Engineer: Which surface of the target does the binder cover?

Analyst: The antibody Fv covers a patch of Asuc_1390, a YcgL domain-containing protein from Actinobacillus succinogenes, formed by two helices, a strand and adjoining loops. All structures and outcomes here come from computation rather than measurement.

Engineer: The target sequence is: MLCAIYKSKKKDGMYLYIEKRDDFSVLPDSLREAFGIPVFVMLFNLVGKKTLINTDNREVMEQIKQNGFYLQMPKKDDWLFTIEKSCDL

The starting design, numbered sequentially along each chain, is: VH: QVQLQQSGPGLVKPSQTLSLTCAISGDSSITSKIPWNWIRQSPSRGLEWLGRIIYYNLWFNDYALSVKSRITINPDTSKNQFSLQLNSVTPEDTAVYYCARTHKPSPFAFGIWGQGTLVTVSS VL: DIQMTQSPSSLSASVGDRVTITCRASQTVDNRLAWYQQKPGKAPKLLIYAASNLESGVPSRFSGSGSGTDFTLTISSLQPEDFATYYCQQSYSGITFGQGTKVEIK

Predicted structure:
Amino acid sequence: MLCAIYKSKKKDGMYLYIEKRDDFSVLPDSLREAFGIPVFVMLFNLVGKKTLINTDNREVMEQIKQNGFYLQMPKKDDWLFTIEKSCDL
Amino acid sequence: QVQLQQSGPGLVKPSQTLSLTCAISGDSSITSKIPWNWIRQSPSRGLEWLGRIIYYNLWFNDYALSVKSRITINPDTSKNQFSLQLNSVTPEDTAVYYCARTHKPSPFAFGIWGQGTLVTVSS
Amino acid sequence: DIQMTQSPSSLSASVGDRVTITCRASQTVDNRLAWYQQKPGKAPKLLIYAASNLESGVPSRFSGSGSGTDFTLTISSLQPEDFATYYCQQSYSGITFGQGTKVEIK
């Protein structure tokens, strides 16, 4: 399975994996709004020998089959805490 | 085995809020990264998908355009439940309401349904 | 919105008959099509997903075919328990259902 990987310009550390390049119709509306403008990163072969950073190729494939997409969040939700603290300042 | 059990009032007055709850039991969690849906059925409109929620460290939603201004679907992770609120109802909102889980082998179908709740909107 | 039109709206058939129900989409839905059976007072039951895949526990007399805009549900040998209304559903763009086909046993 080949997937297209996008990064969120709006939310650092958020990546979107979809099977068909530029087909964002599979996303929930609020996710598309939160992700913002997608920036293409690469095509990746999920059944190849290379592995993804901070995720499992099998989990990505299962979620793309299940939902039409896989969403990678930052390893920690630090961006949420960071945003809250910045707003408090 | 996953089961969906619906609850909520079957009679709602016009201009009020329709409110239903779907409890999830068995081997599935509301945070399982599978969409949780509401669908309704009426004689005049047939089956209508209303919306869904899905968890990816945050909750995301997707609502049918026809109800987007009036609908809210909320999770309750502590009770393993999700709810439907439909504001400002009219008699045209009279229908049988179903909750449903998106089909596990495919994102394009609904494999598990609640028992259905008839909601009548009448004075 | 993608409109789903089922044909026929209703039919009568005898036990043992081959029954064919069609579903036409107003634009391509690729293979993102499902079929449901609904009996009075019950929730819909998934029969076929991704146009042709038989759901677990569904009798092998049910089959689905087609892609793009034209889809078919076939019951190879109609049984008395197959008296129901059948619905198609697409999820290529939004989620919409056909108006249903009522199958009555003669």

How would you categorise heavy-chain Y56D?

Analyst: Strongly affinity-reducing, by prediction. In CDR-H2, Tyr56 hydrogen-bonds to target Gln63 and Asn67 and lies against Phe69 and Leu71. With aspartate, no reliable binding arrangement emerges. A short, charged side chain probably cannot replace both the hydroxyl's reach and the ring's hydrophobic surface. Tyrosine stays.

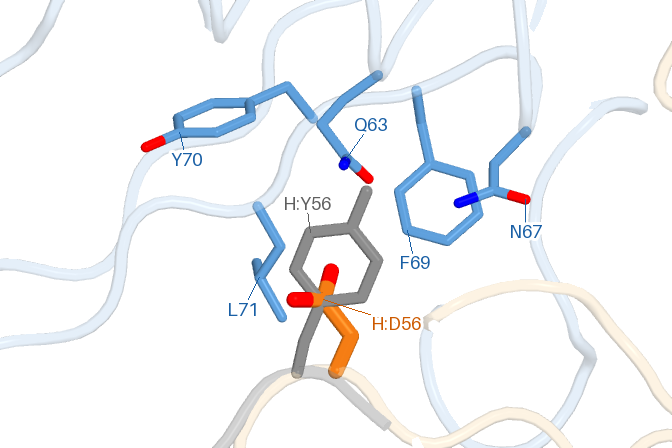
Heavy-chain Y56D, with the old side chain gray, the new one orange, and target Gln63, Asn67, Phe69, Tyr70 and Leu71 blue. In every panel, a dashed line is a polar contact in that particular model; the description keeps to bonds found in a majority of the models.

Engineer: Is the heavy-chain P105G candidate worse at binding than the starting design?

Analyst: No, it is predicted to be better, and becomes the best design so far. In CDR-H3, proline grazes target Lys65 and Gln66, and glycine grazes only Lys65. The contacts don't explain the gain, though removing proline's backbone constraint may help the loop settle.

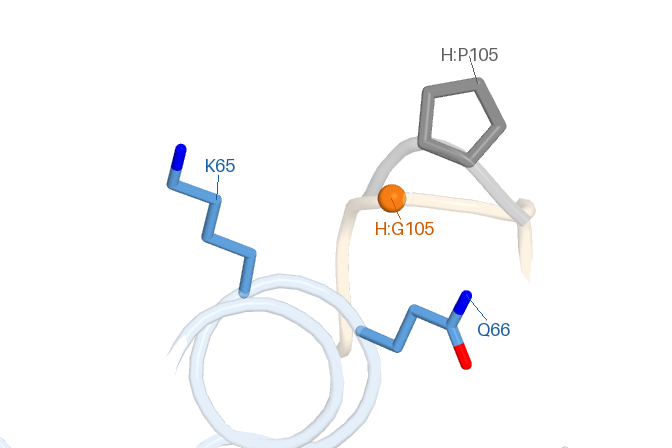
Heavy-chain P105G beside target Lys65 and Gln66.

Engineer: True or false: light-chain Y92S binds less tightly than the best design so far.

Analyst: False; predicted binding is roughly equal. A backbone hydrogen bond between this CDR-L3 position and target Ser25 fades to a faint contact, and heavy-chain Asp62 leaves target Asp29. Neither seems essential, and the mutation is not kept.

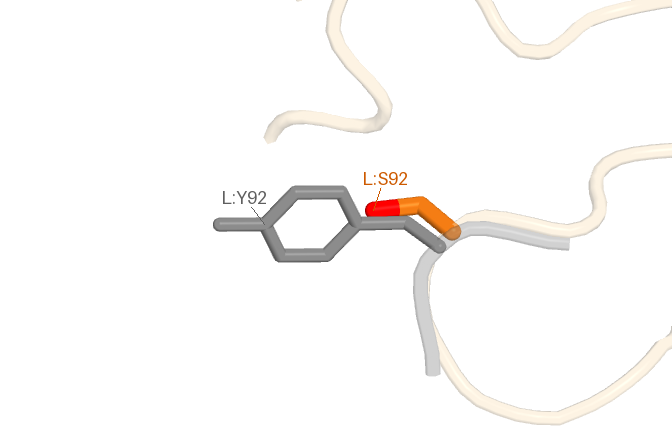
Light-chain Y92S, with no target residue close enough to draw.

Engineer: How do you rate heavy-chain G105Y?

Analyst: Most likely neutral in the model. Like glycine, tyrosine only brushes target Lys65, so the large ring finds no substantial partner. Heavy-chain Asp62 again loses contact with target Asp29. Glycine stays.

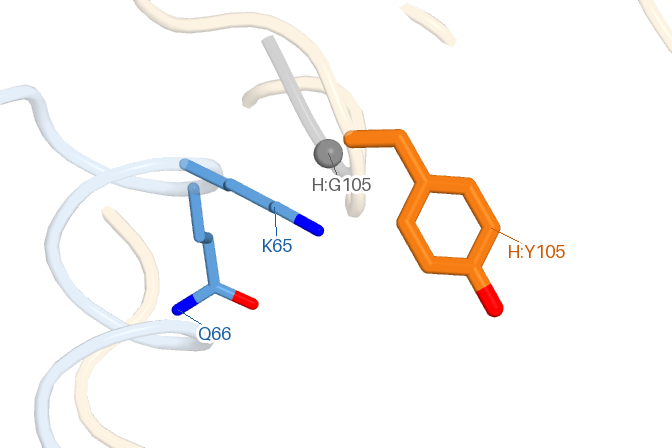
Heavy-chain G105Y near target Lys65 and Gln66.

Engineer: Which category fits heavy-chain P35A?

Analyst: Affinity-enhancing, by prediction, so it is carried forward. Both proline and alanine at this CDR-H1 position hardly reach target Asn67. Elsewhere, heavy-chain Arg52 gains a hydrogen bond to the target's Val26 backbone and contact with Pro28. Heavy-chain Ile54 meets target Asn67, while heavy-chain Asp62 leaves target Asp29. The benefit looks indirect, perhaps from letting neighbouring CDR-H2 sit more favorably.

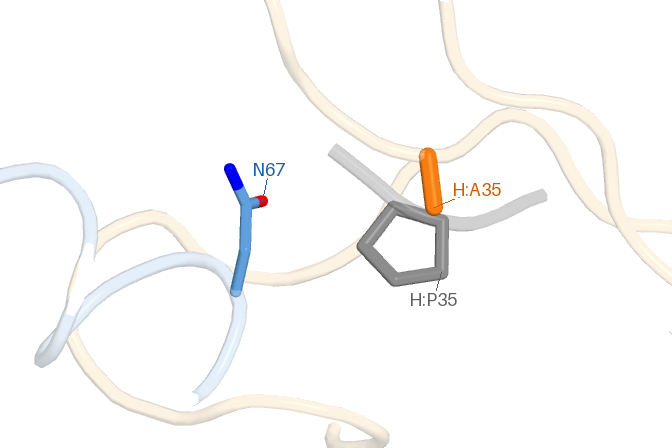
Heavy-chain P35A beside target Asn67.

Engineer: Does heavy-chain N57S bind worse than the best design so far?

Analyst: No, the prediction is equivalent. Serine rests against target Met73 as asparagine does, suggesting that this CDR-H2 contact doesn't need the amide. Heavy-chain Lys33 gains a salt bridge to target Glu59 without a net benefit. Asparagine stays.

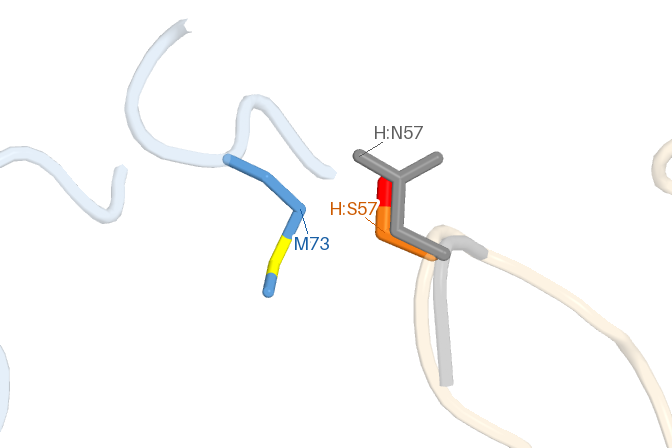
Heavy-chain N57S beside target Met73.

Engineer: True or false: heavy-chain N57Y weakens binding.

Analyst: False; modelled binding is about level. Tyrosine keeps the contact with target Met73, adds one with Leu71 and hydrogen-bonds to Leu71's backbone. Heavy-chain Tyr56 gains target Tyr70 but loses its hydrogen bond to Asn67, and heavy-chain Leu58 leaves target Met73. These changes may cancel out, and the mutation is dropped.

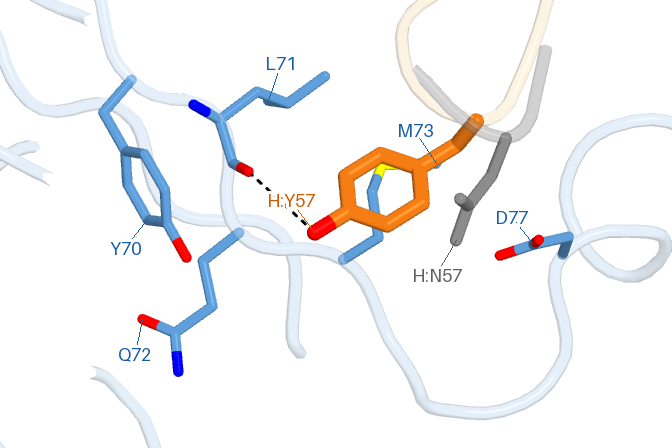
Heavy-chain N57Y with target Tyr70, Leu71, Gln72, Met73 and Asp77.

Engineer: What is your rating for heavy-chain K33L?

Analyst: Most likely harmful to predicted binding. In CDR-H1, both residues lie against target Gln63 and make backbone hydrogen bonds with Gln66 and Asn67, so the contacts don't explain the loss. A branched, hydrophobic side chain may suit the polar surface around target Glu59 and Gln63 poorly. Lysine stays.

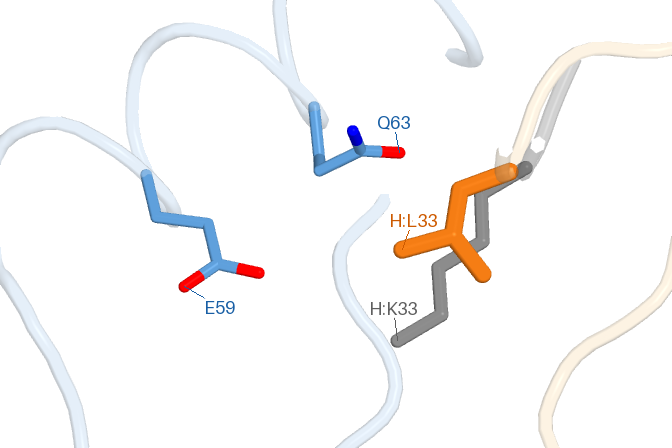
Heavy-chain K33L near target Glu59 and Gln63.

Engineer: How would you classify heavy-chain H103A?

Analyst: Affinity-neutral, as computed. In CDR-H3, histidine skims target Gln66, whereas alanine and heavy-chain Gly105 each gain a backbone hydrogen bond with it. Meanwhile, heavy-chain Lys33 loses its bond to Gln66, heavy-chain Pro107 loses contact with that residue, and heavy-chain Ser106 loses its backbone bond to target Lys65. The loop apparently trades contacts, and histidine is retained.

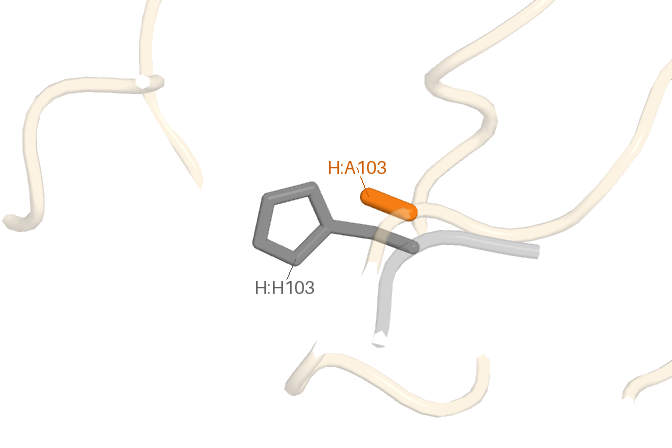
Heavy-chain H103A, with no target residue near enough to show.

Engineer: Is heavy-chain R52M a worse binder than the best design so far?

Analyst: No, it is predicted to be better, and is adopted. In CDR-H2, methionine keeps arginine's contact with target Pro28 but gives up the hydrogen bond to Val26's backbone. Heavy-chain Asp62 regains target Asp29, and heavy-chain Phe60 leaves target Pro28. An uncharged, flexible side chain plausibly suits the proline ring and avoids the cost of partly burying a charge.

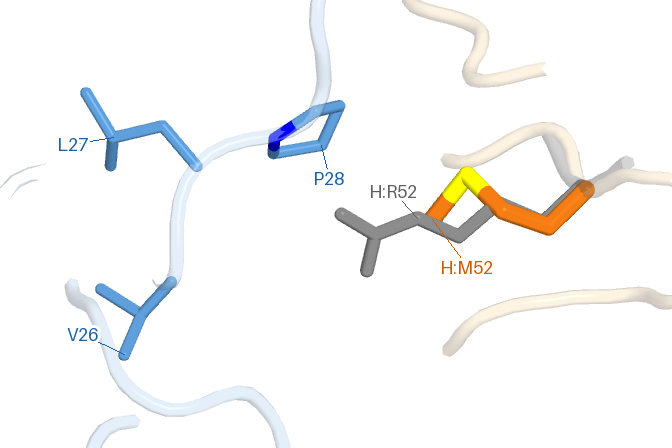
Heavy-chain R52M with target Val26, Leu27 and Pro28.

Engineer: True or false: heavy-chain T102N loosens binding.

Analyst: False; expected binding is much the same. This CDR-H3 threonine is only marginally in touch with target Gln66, and asparagine has no consistent partner, so little seems to be at stake. Heavy-chain Leu58 picks up target Leu80 without a net gain. Threonine stays.

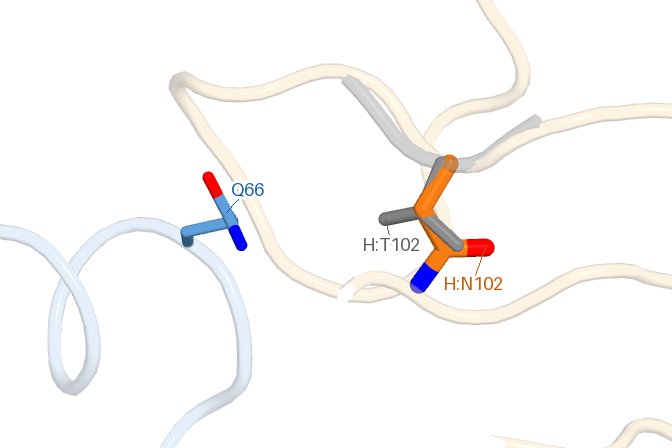
Heavy-chain T102N near target Gln66.

Engineer: How does heavy-chain N61H rate?

Analyst: Probably neutral, by prediction. This CDR-H2 position hydrogen-bonds backbone to backbone with target Asp29 and Ser30, which may explain why the side chain can change. Histidine preserves those bonds and adds packing against Ser30, but is not carried forward.

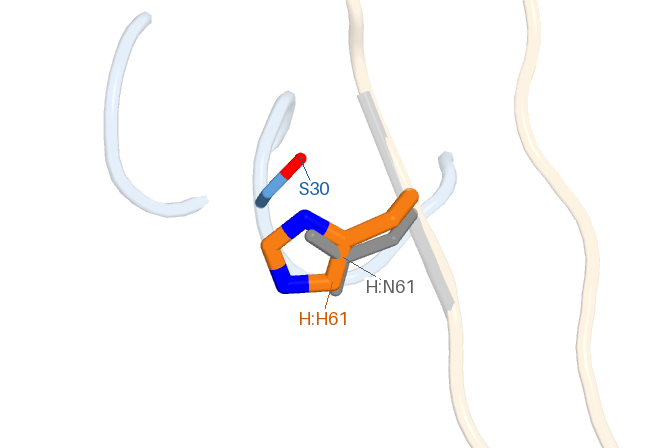
Heavy-chain N61H beside target Ser30.

Engineer: Which category does heavy-chain K33S fall into?

Analyst: Affinity-neutral in the model. Serine gives up the packing against target Gln63 but keeps the backbone hydrogen bonds with Gln66 and Asn67. Lysine's charge and length therefore seem dispensable, and leucine's penalty more likely reflects its hydrophobicity or shape. Lysine remains.

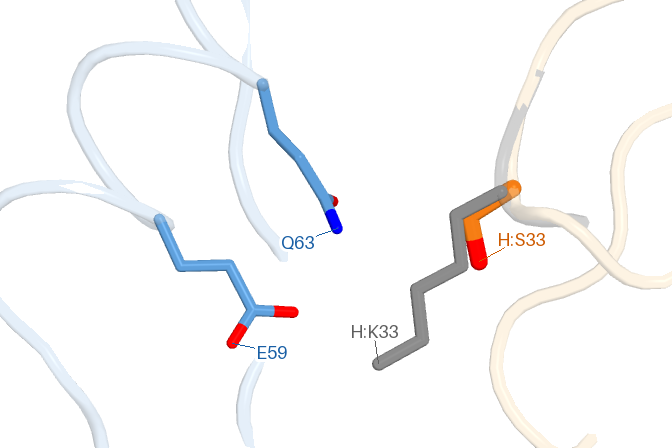
Heavy-chain K33S near target Glu59 and Gln63.

Engineer: Is heavy-chain Y56D worse when made in the best design so far?

Analyst: Yes, it is predicted to be far worse here too. Aspartate loses the hydrogen bonds to target Gln63 and Asn67 and only skims Phe69 and Leu71. The binder shifts, separating heavy-chain Leu58 from target Met73 and heavy-chain Pro107 from target Gly68, and breaking heavy-chain Lys33's bond to target Gln66. Tyrosine appears to anchor the interface, and it stays.

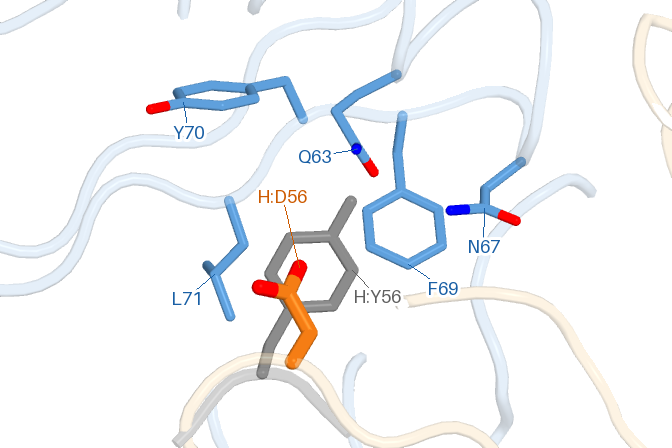
Heavy-chain Y56D with target Gln63, Asn67, Phe69, Tyr70 and Leu71.

Engineer: True or false: heavy-chain G105S binds less tightly than the best design so far.

Analyst: False; the predictions are roughly equal, and glycine is kept. Both residues just brush target Lys65. Since serine and tyrosine each match glycine, the earlier gain probably comes from removing proline.

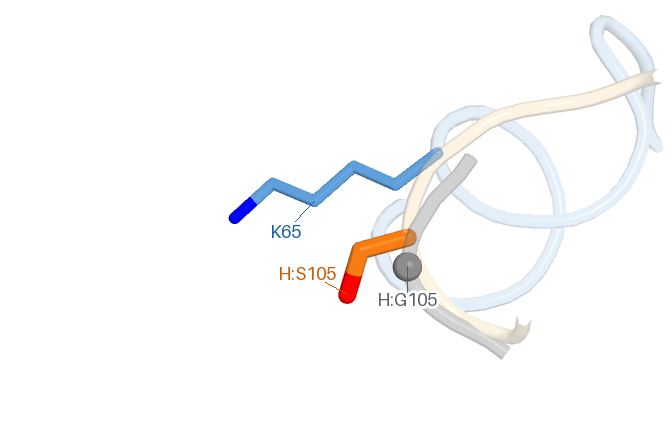
Heavy-chain G105S near target Lys65.

Engineer: Which design is best overall?

Analyst: Heavy-chain P35A/R52M/P105G, with the light chain unchanged. It is predicted to bind far better than the start, with moderate confidence in the modelled interface.

Its sequence is: VH: QVQLQQSGPGLVKPSQTLSLTCAISGDSSITSKIAWNWIRQSPSRGLEWLGMIIYYNLWFNDYALSVKSRITINPDTSKNQFSLQLNSVTPEDTAVYYCARTHKGSPFAFGIWGQGTLVTVSS VL: DIQMTQSPSSLSASVGDRVTITCRASQTVDNRLAWYQQKPGKAPKLLIYAASNLESGVPSRFSGSGSGTDFTLTISSLQPEDFATYYCQQSYSGITFGQGTKVEIK

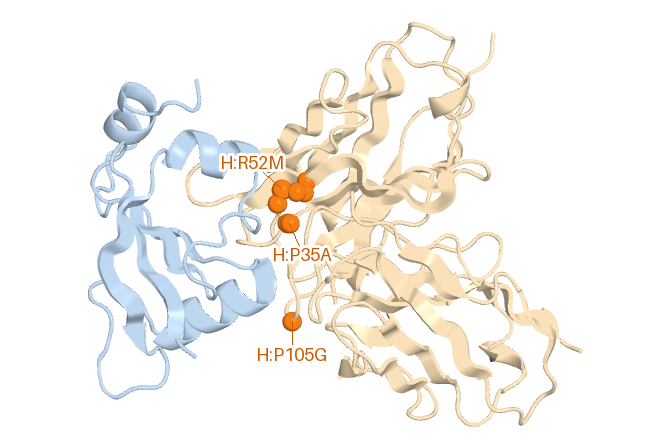
The final complex, with the target pale blue, the binder pale orange and side chains that differ from the start as orange spheres.

Engineer: What does this target want from a binder?

Analyst: The predictions favor tyrosine at heavy-chain 56, bridging polar target Gln63 and Asn67 and hydrophobic Phe69 and Leu71. They also favor uncharged methionine at heavy-chain 52 against target Pro28.

Heavy-chain 33 and 61 contribute backbone hydrogen bonds and accept the polar replacements tried. Heavy-chain Leu58 and Phe60 cover hydrophobic target residues, heavy-chain Pro107 lies along target Lys65 to Gly68, and heavy-chain Lys68 and light-chain Asp30 form salt bridges with target Asp29 and Lys20 respectively, though these five positions are untested.

On the heavy chain, the predictions argue against aspartate at 56, leucine at 33 and proline at 35 or 105, while extra bulk at 57 or 105 brings no expected gain.